The target is the sHSP domain of CPUR_05420 from Claviceps purpurea: ETKKSFTPDIDVVETPESYSVQASLPGAKKEDVKVSWDPSTYELRIEGVVSRSVGNDEEGEKKTEQSGRFSLRERQTGKFCRTVYLGSQVDGDKIEEGGLSAGMDDGVLRIAVPRQGSGKGVKEITIV

The starting design is an 82-residue minibinder: SEKEMYRRAIRMAERAIEDYENGLYVYADVNENKIKLFSSVDDPEFKKAALELYEILKKDDPDTEEIISVHRKMISLLKKLL

This is the structural model for those sequences.
């Protein structure tokens, strides 16, 4: 039976400066999460692993003699991957300049992806 | 340009196939913005394939082989438009 990755729940909020992406990853460690951007597809990728403190290890092997048994097993753990298409309004030049930022706190991964036109201030107005 | 959009959509579909073949169930990779992008391709057969993909992914446990098959069809159609 093939081991599936899970897909974390995500919010994407558009602000004038950025797309704010928030992923629910309770129990994930910062060092076990990878965030990457693909400029050829305009997709943000979030992948990694959430380990359990009791029960199976990341390989699915466990020491049942020393572990409790699951009475209920509903937490999303193990390998995860999610890809989010953000589109052409992403400012790829700012991302190449290091403008992509991510942080994790309280089990929520927060990613700020710059939008085109942010930080310049001046916008051309179309006269109708 | 229109052809750059087709190449991008091809790369997106190729990446999706690779992910599913590697056991990565990237369920949200067909969000509303992605569906809108695919629907903007001015080709009736491609629009039909994109809608088919959307319907497959709405199922509780979508079949991986169906997902891959529709992505391959979409790639073939996009390459004809190049």
């Amino acid at each position: 039976e093939t081991k599936k990755s899970f897909t974390p729940d995500i919010d994407v909020v558009e602000t004038p400066e950025s797309y704010s992406v928030q992923a629910s990853l309770p129990g994930a460690k910062k060092e076990d999460v990878k965030v990457s951007w693909d400029p050829s597809t305009y997709e943000l990728r979030i992948e990694g692993v959430v380990s359990r403190s009791v029960g199976n290890d990341e390989e699915g092997e466990k020491k049942t003699e020393q572990s409790g048994r699951f009475s209920l097993r509903e937490r999303q753990t193990g390998k995860f991957c999610r890809t989010v298409y953000l589109g052409s309004q992403v400012d790829g030049d700012k991302i190449e300049e290091g403008g992509l930022s991510a942080g994790m706190d309280d089990g929520v991964l927060r990613i700020a992806v710059p939008r085109q036109g942010s930080g310049k201030g001046v916008k051309e107005i179309t006269i109708v | 340009s229109e052809k750059e959009m087709y190449r991008r959509a091809i790369r997106m579909a190729e990446r999706a196939i690779e992910d599913y073949e590697n056991g990565l169930y990237v369920y949200a990779d067909v969000n509303e913005n992605k569906i809108k992008l695919f629907s903007s391709v001015d080709d009736p057969e491609f629009k039909k394939a994109a809608l088919e993909l959307y319907e497959i992914l709405k199922k509780d446990d979508p079949d991986t082989e169906e997902i891959i098959s529709v992505h391959r069809k979409m790639i073939s159609l996009l390459k004809k438009l190049l």

The site spans the target strands carrying Y42 to R45 and K79 to Y85, plus neighbouring loops. The binder's first helix lies by target S40 to R45, the loop after it crosses target C81 and T83, and its second helix meets target Y85. Structures and outcomes alike come from computation, not from an assay. Each step alters the parent, the best design so far.

What does Y27G/N33L do? Predicted binding is about unchanged, so the parent stays. Glycine in the loop gives up most of the contact with target T7, while leucine on helix 2 reaches beyond target Y85 to Y19 and L86. The effects may cancel, or both may be small.

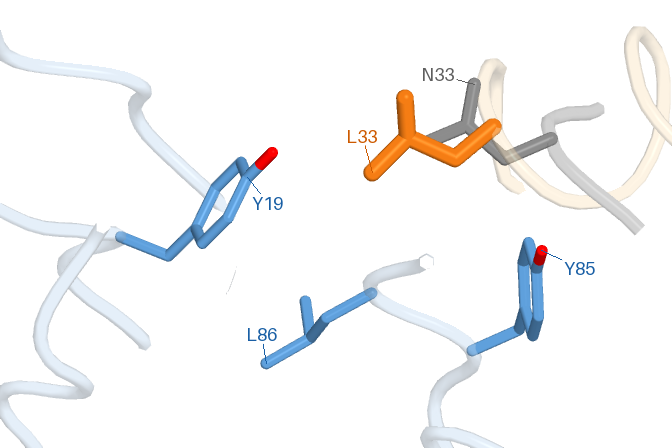
N33L beside target Y19, Y85 and L86, with the old side chain gray, the new one orange and target residues blue. In every panel, a dashed line is a polar contact in that particular model; only those that persist from model to model count as bonds in the text.

How does L24Y/N33L fare? It comes out behind in the prediction and is dropped. The loop tyrosine keeps leucine's contacts with target K79 and C81 and adds a hydrogen bond to E47, while binder L33 touches target Y85 and L86. Helix 1 loses some contact with target S40 and T41, which may outweigh those gains.

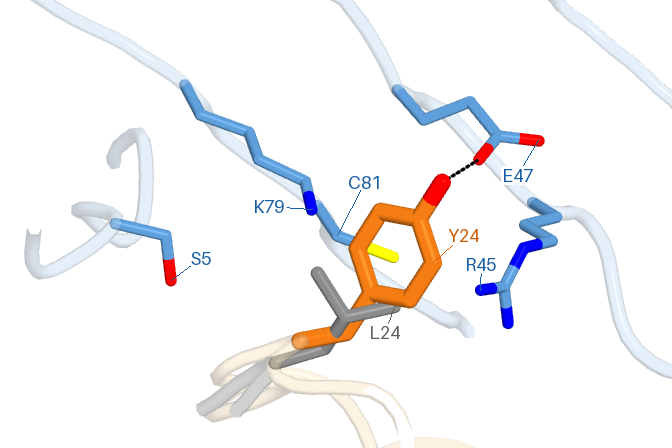
L24Y among target E47, K79 and C81.

Does N22D, at the end of helix 1, make a difference? The prediction is roughly level, and the parent stands. Aspartate grazes target K4, where asparagine had no steady partner. The binder shifts, gaining a hydrogen bond to target R82 but losing those to S40 and Y42 and a salt bridge to D38.

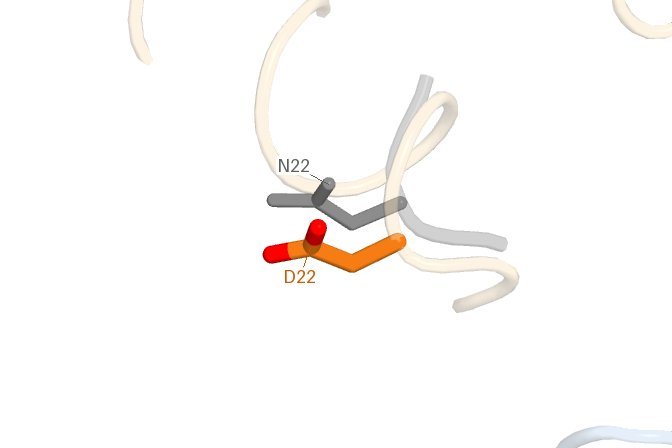
N22D, with no target residue close enough to draw.

What follows from R8I/Y25S? This design is predicted to bind slightly more tightly and becomes the parent. On helix 1, isoleucine gives up arginine's hydrogen bonds to target S40 and Y42 but still rests against T41 and Y42, suggesting that nonpolar contact suffices there. The loop serine loses tyrosine's contacts with target K4 and S5. Neither substitution can be credited alone.

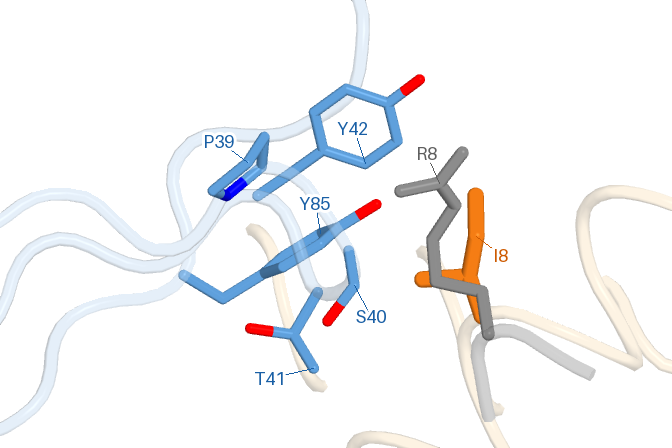
R8I beside target S40, T41 and Y42.

And V26S, in the loop? It is expected to be a stronger binder and is carried forward. Valine only brushes target S5 and T7 in the parent, whereas serine lies against target C81 and R82 and forms a backbone hydrogen bond with T83. Binder G23 also pairs with the backbone of target S5. The benefit probably comes from how the main chain settles against the strand.

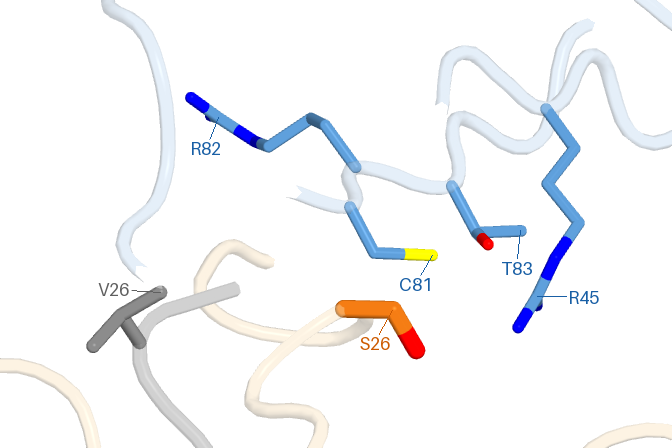
V26S beside target C81, R82 and T83, with the old binder laid onto the new pose.

Where does E18K/N22D/L24Y land? It is predicted to bind more weakly and is set aside. Binder position 18 has no steady contact either way. The aspartate's backbone bonds to target E1 and K79, and tyrosine extends leucine's contact with target K79 to F80 and C81. However, binder S25 loses its hydrogen bonds to target S5, a possible cost.

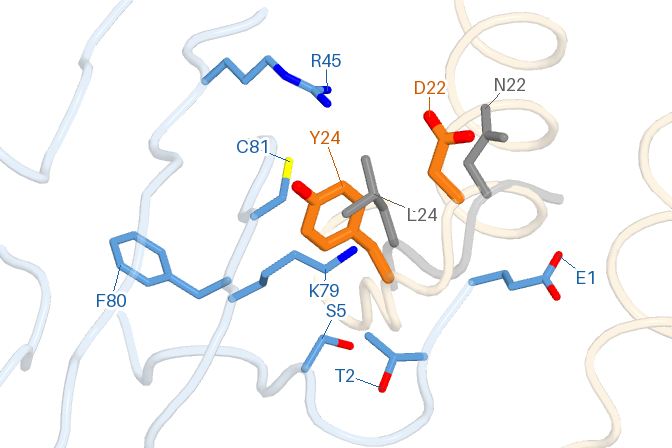
L24Y and N22D near target E1, K79, F80 and C81.

What happens with G23S/S26W? The design falls far behind in the prediction. Serine 23 touches target K3 instead of pairing with the S5 backbone. Tryptophan leaves target C81, R82 and T83 for K3, S5 and K79, and the binder shifts. The large ring may not fit where serine sits, though losing glycine's flexibility could also matter.

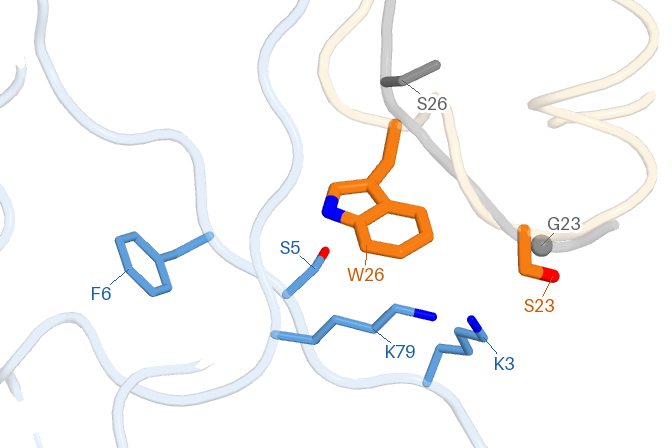
S26W and G23S near target K3, S5 and K79, with the old binder overlaid.

How does S26P/A28G/L51K compare? It is predicted to bind far more tightly and takes over as parent. Proline keeps serine's contacts with target C81 and R82 and the backbone bond to T83. Glycine only grazes target T7 and R82, where alanine rested on T7, and position 51 on helix 3 makes no steady contact. Proline may stiffen the loop while glycine lets it turn, but their contributions are not separated.

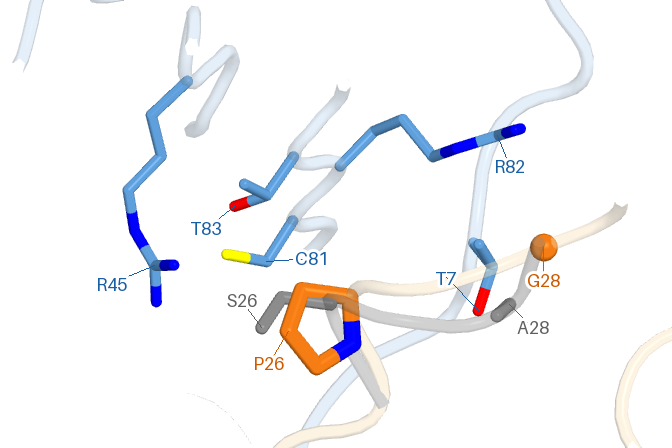
S26P and A28G beside target T7, C81, R82 and T83.

What about M12Y/G28N/N31L? A much weaker binder is expected, and no reliable placement emerges. In the parent, M12 lies against target T41, E43 and Y85, G28 skims the surface, and N31 bonds to the backbone of target Y85. Leucine cannot make that side-chain bond, and the other substitutions add bulk, but the cause remains uncertain.

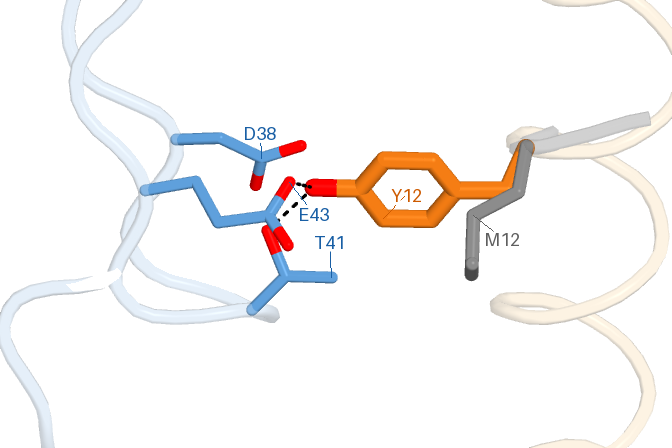
M12Y near target D38, T41 and E43, with the old binder overlaid.

What is the effect of R11Y/M12L on helix 1? It comes out behind in the prediction. Leucine touches the same target residues as methionine, but tyrosine loses arginine's hydrogen bond to the backbone of target S40 and scarcely reaches the surface. Binder P26 also loses contact with target C81 and R82. Either loss could contribute.

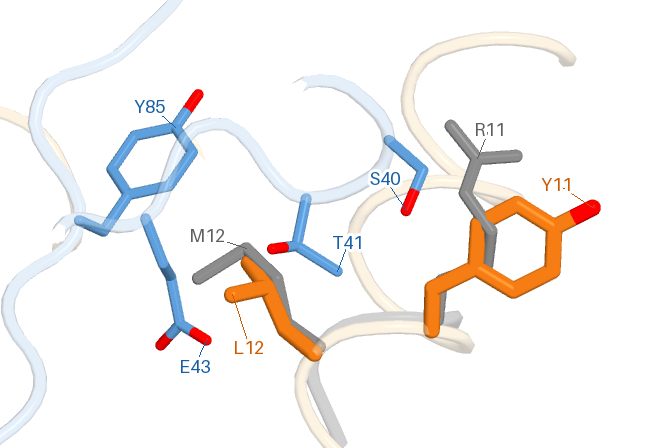
M12L and R11Y beside target S40, T41, E43 and Y85.

How does R15D/N22W/N33W turn out? Predicted binding is far weaker, and the binder cannot be placed with confidence. Aspartate might seem to relieve repulsion between binder R15 and target R45, but any such benefit is hidden. The tryptophans replace asparagines that graze target K4 and bond to the backbone of target L86, and may be too bulky.

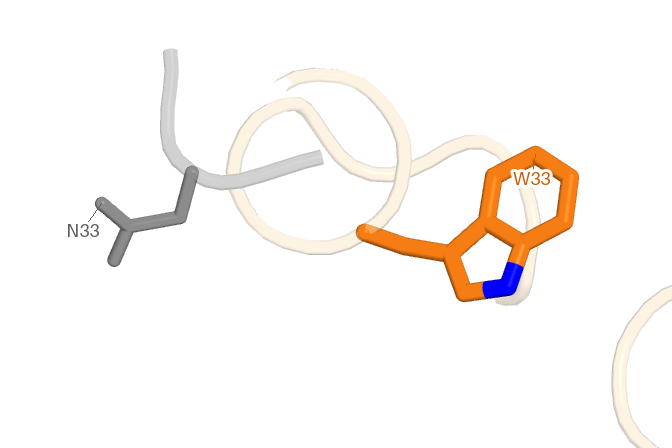
N33W with the old binder overlaid and no target residue near enough to draw.

What does M12S/S25N bring? It is expected to be a weaker binder. Serine trades methionine's packing against target T41, E43 and Y85 for a hydrogen bond to E43. Binder position 25 keeps its backbone bond to target T7 but loses the one to S5. An exposed polar bond may be poor compensation for methionine's nonpolar coverage.

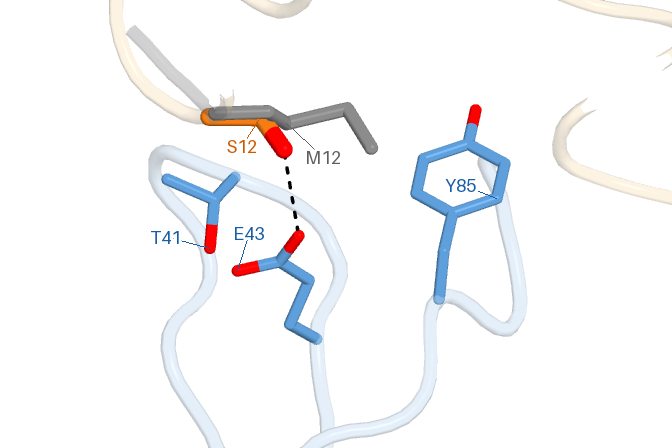
M12S beside target T41, E43 and Y85.

And G28W on its own? It is predicted to bind much more weakly. Tryptophan merely brushes target E43, in place of glycine's light contact with T7 and R82, while binder P26 comes away from target C81 and R82. This suggests that the loop needs glycine's small size or backbone freedom to sit as it does in the parent.

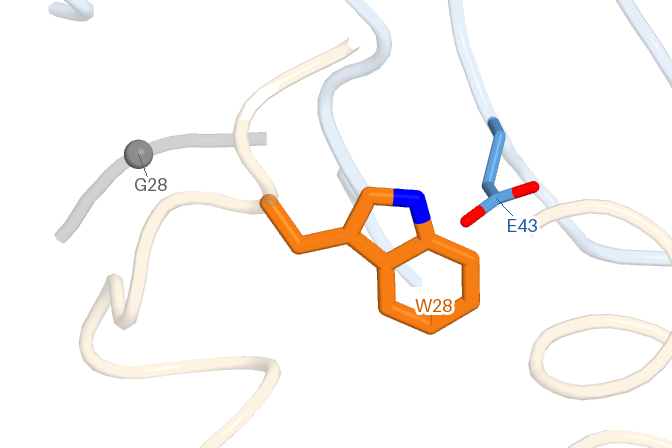
G28W near target E43, with the old binder overlaid.

Where does S25I/P26V stand? The prediction puts it far behind. Isoleucine touches target K4 and keeps the backbone bond to S5, but not to T7. Valine still meets target C81 and R82, yet the backbone bond to T83 disappears and the binder shifts. These branched side chains may favor a different loop shape.

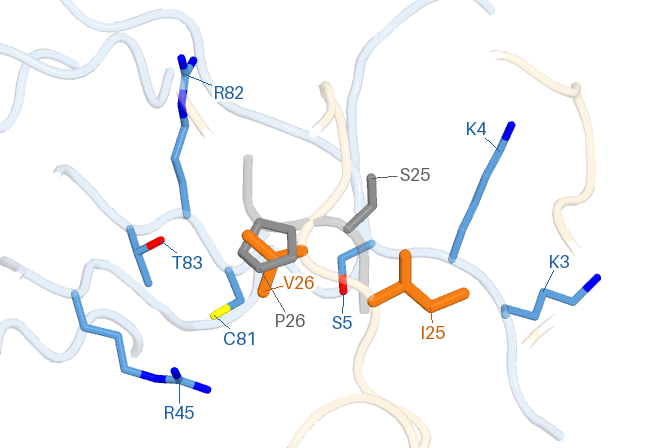
P26V and S25I near target K4, S5, C81, R82 and T83.

What comes of N33E/K34L/L78F? A far weaker binder is expected, with no dependable pose to explain why. In the parent, N33 and K34 both lie against target Y85, and N33 bonds to the backbone of target L86, so disturbing that patch is a plausible cause. Binder L78, on helix 4, has no steady target contact, but replacing it could affect the fold.

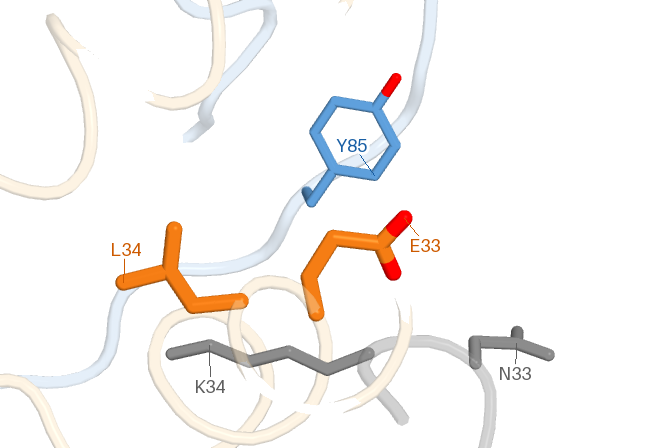
N33E and K34L beside target Y85, with the old binder overlaid.

How does P26V/L37V do? It comes out far behind in the prediction. On helix 2, valine keeps leucine's contact with target Y85. In the loop, valine retains target C81 but loses R82 and the T83 backbone bond. Valine at 26 repeatedly lacks that bond, which casts suspicion on it without clearing L37V.

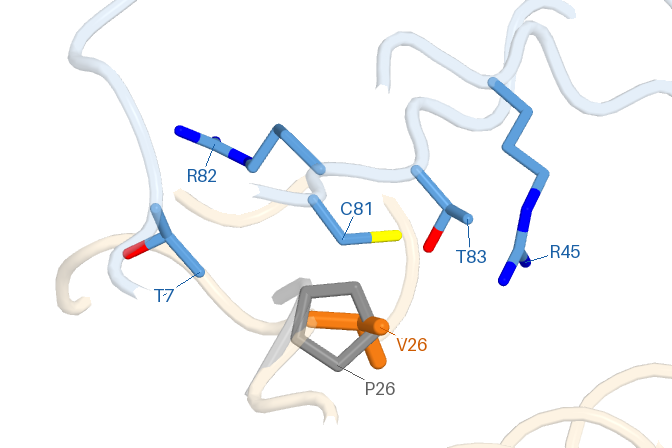
P26V beside target C81, R82 and T83.

The best design overall carries R8I/Y25S/V26P/A28G/L51K and is predicted to bind far more tightly than the start: SEKEMYRIAIRMAERAIEDYENGLSPYGDVNENKIKLFSSVDDPEFKKAAKELYEILKKDDPDTEEIISVHRKMISLLKKLL

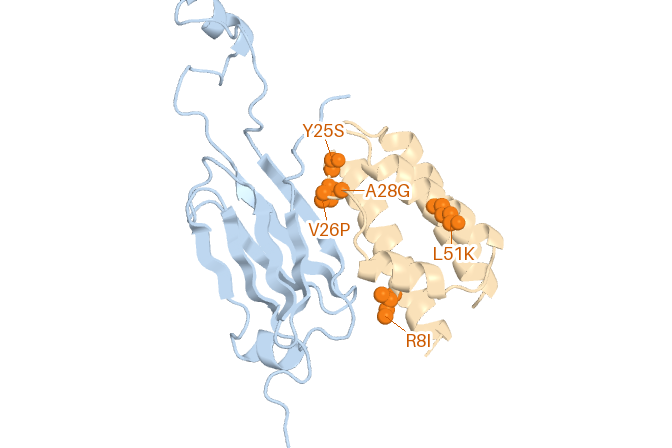
The final complex, with the target pale blue, the binder pale orange and side chains that differ from the start as orange spheres.

Against this target, the predictions favor a binder loop that hydrogen-bonds through its backbone: G23 to target K4, S25 to target S5 and T7, P26 to target T83, and D29 to target R82. Serine or proline suits binder position 26, with the best result pairing proline with glycine at 28.

On helix 1, the favored design sets nonpolar I8 and M12 around target T41, with R11 bonding to target S40 and acidic D19 pairing with target R45. Binder N33, K34 and L37 surround target Y85, while the amides of binder N31 and N33 bond to the nearby target backbone. Most of these preferences are inferred from contacts and combined substitutions.

The predictions disfavor tryptophan at binder position 28, along with designs carrying valine or tryptophan at 26, tyrosine at 24, or replacements for M12. Above all, they argue against adding side-chain contacts at the expense of the loop's fit along target C81 to T83.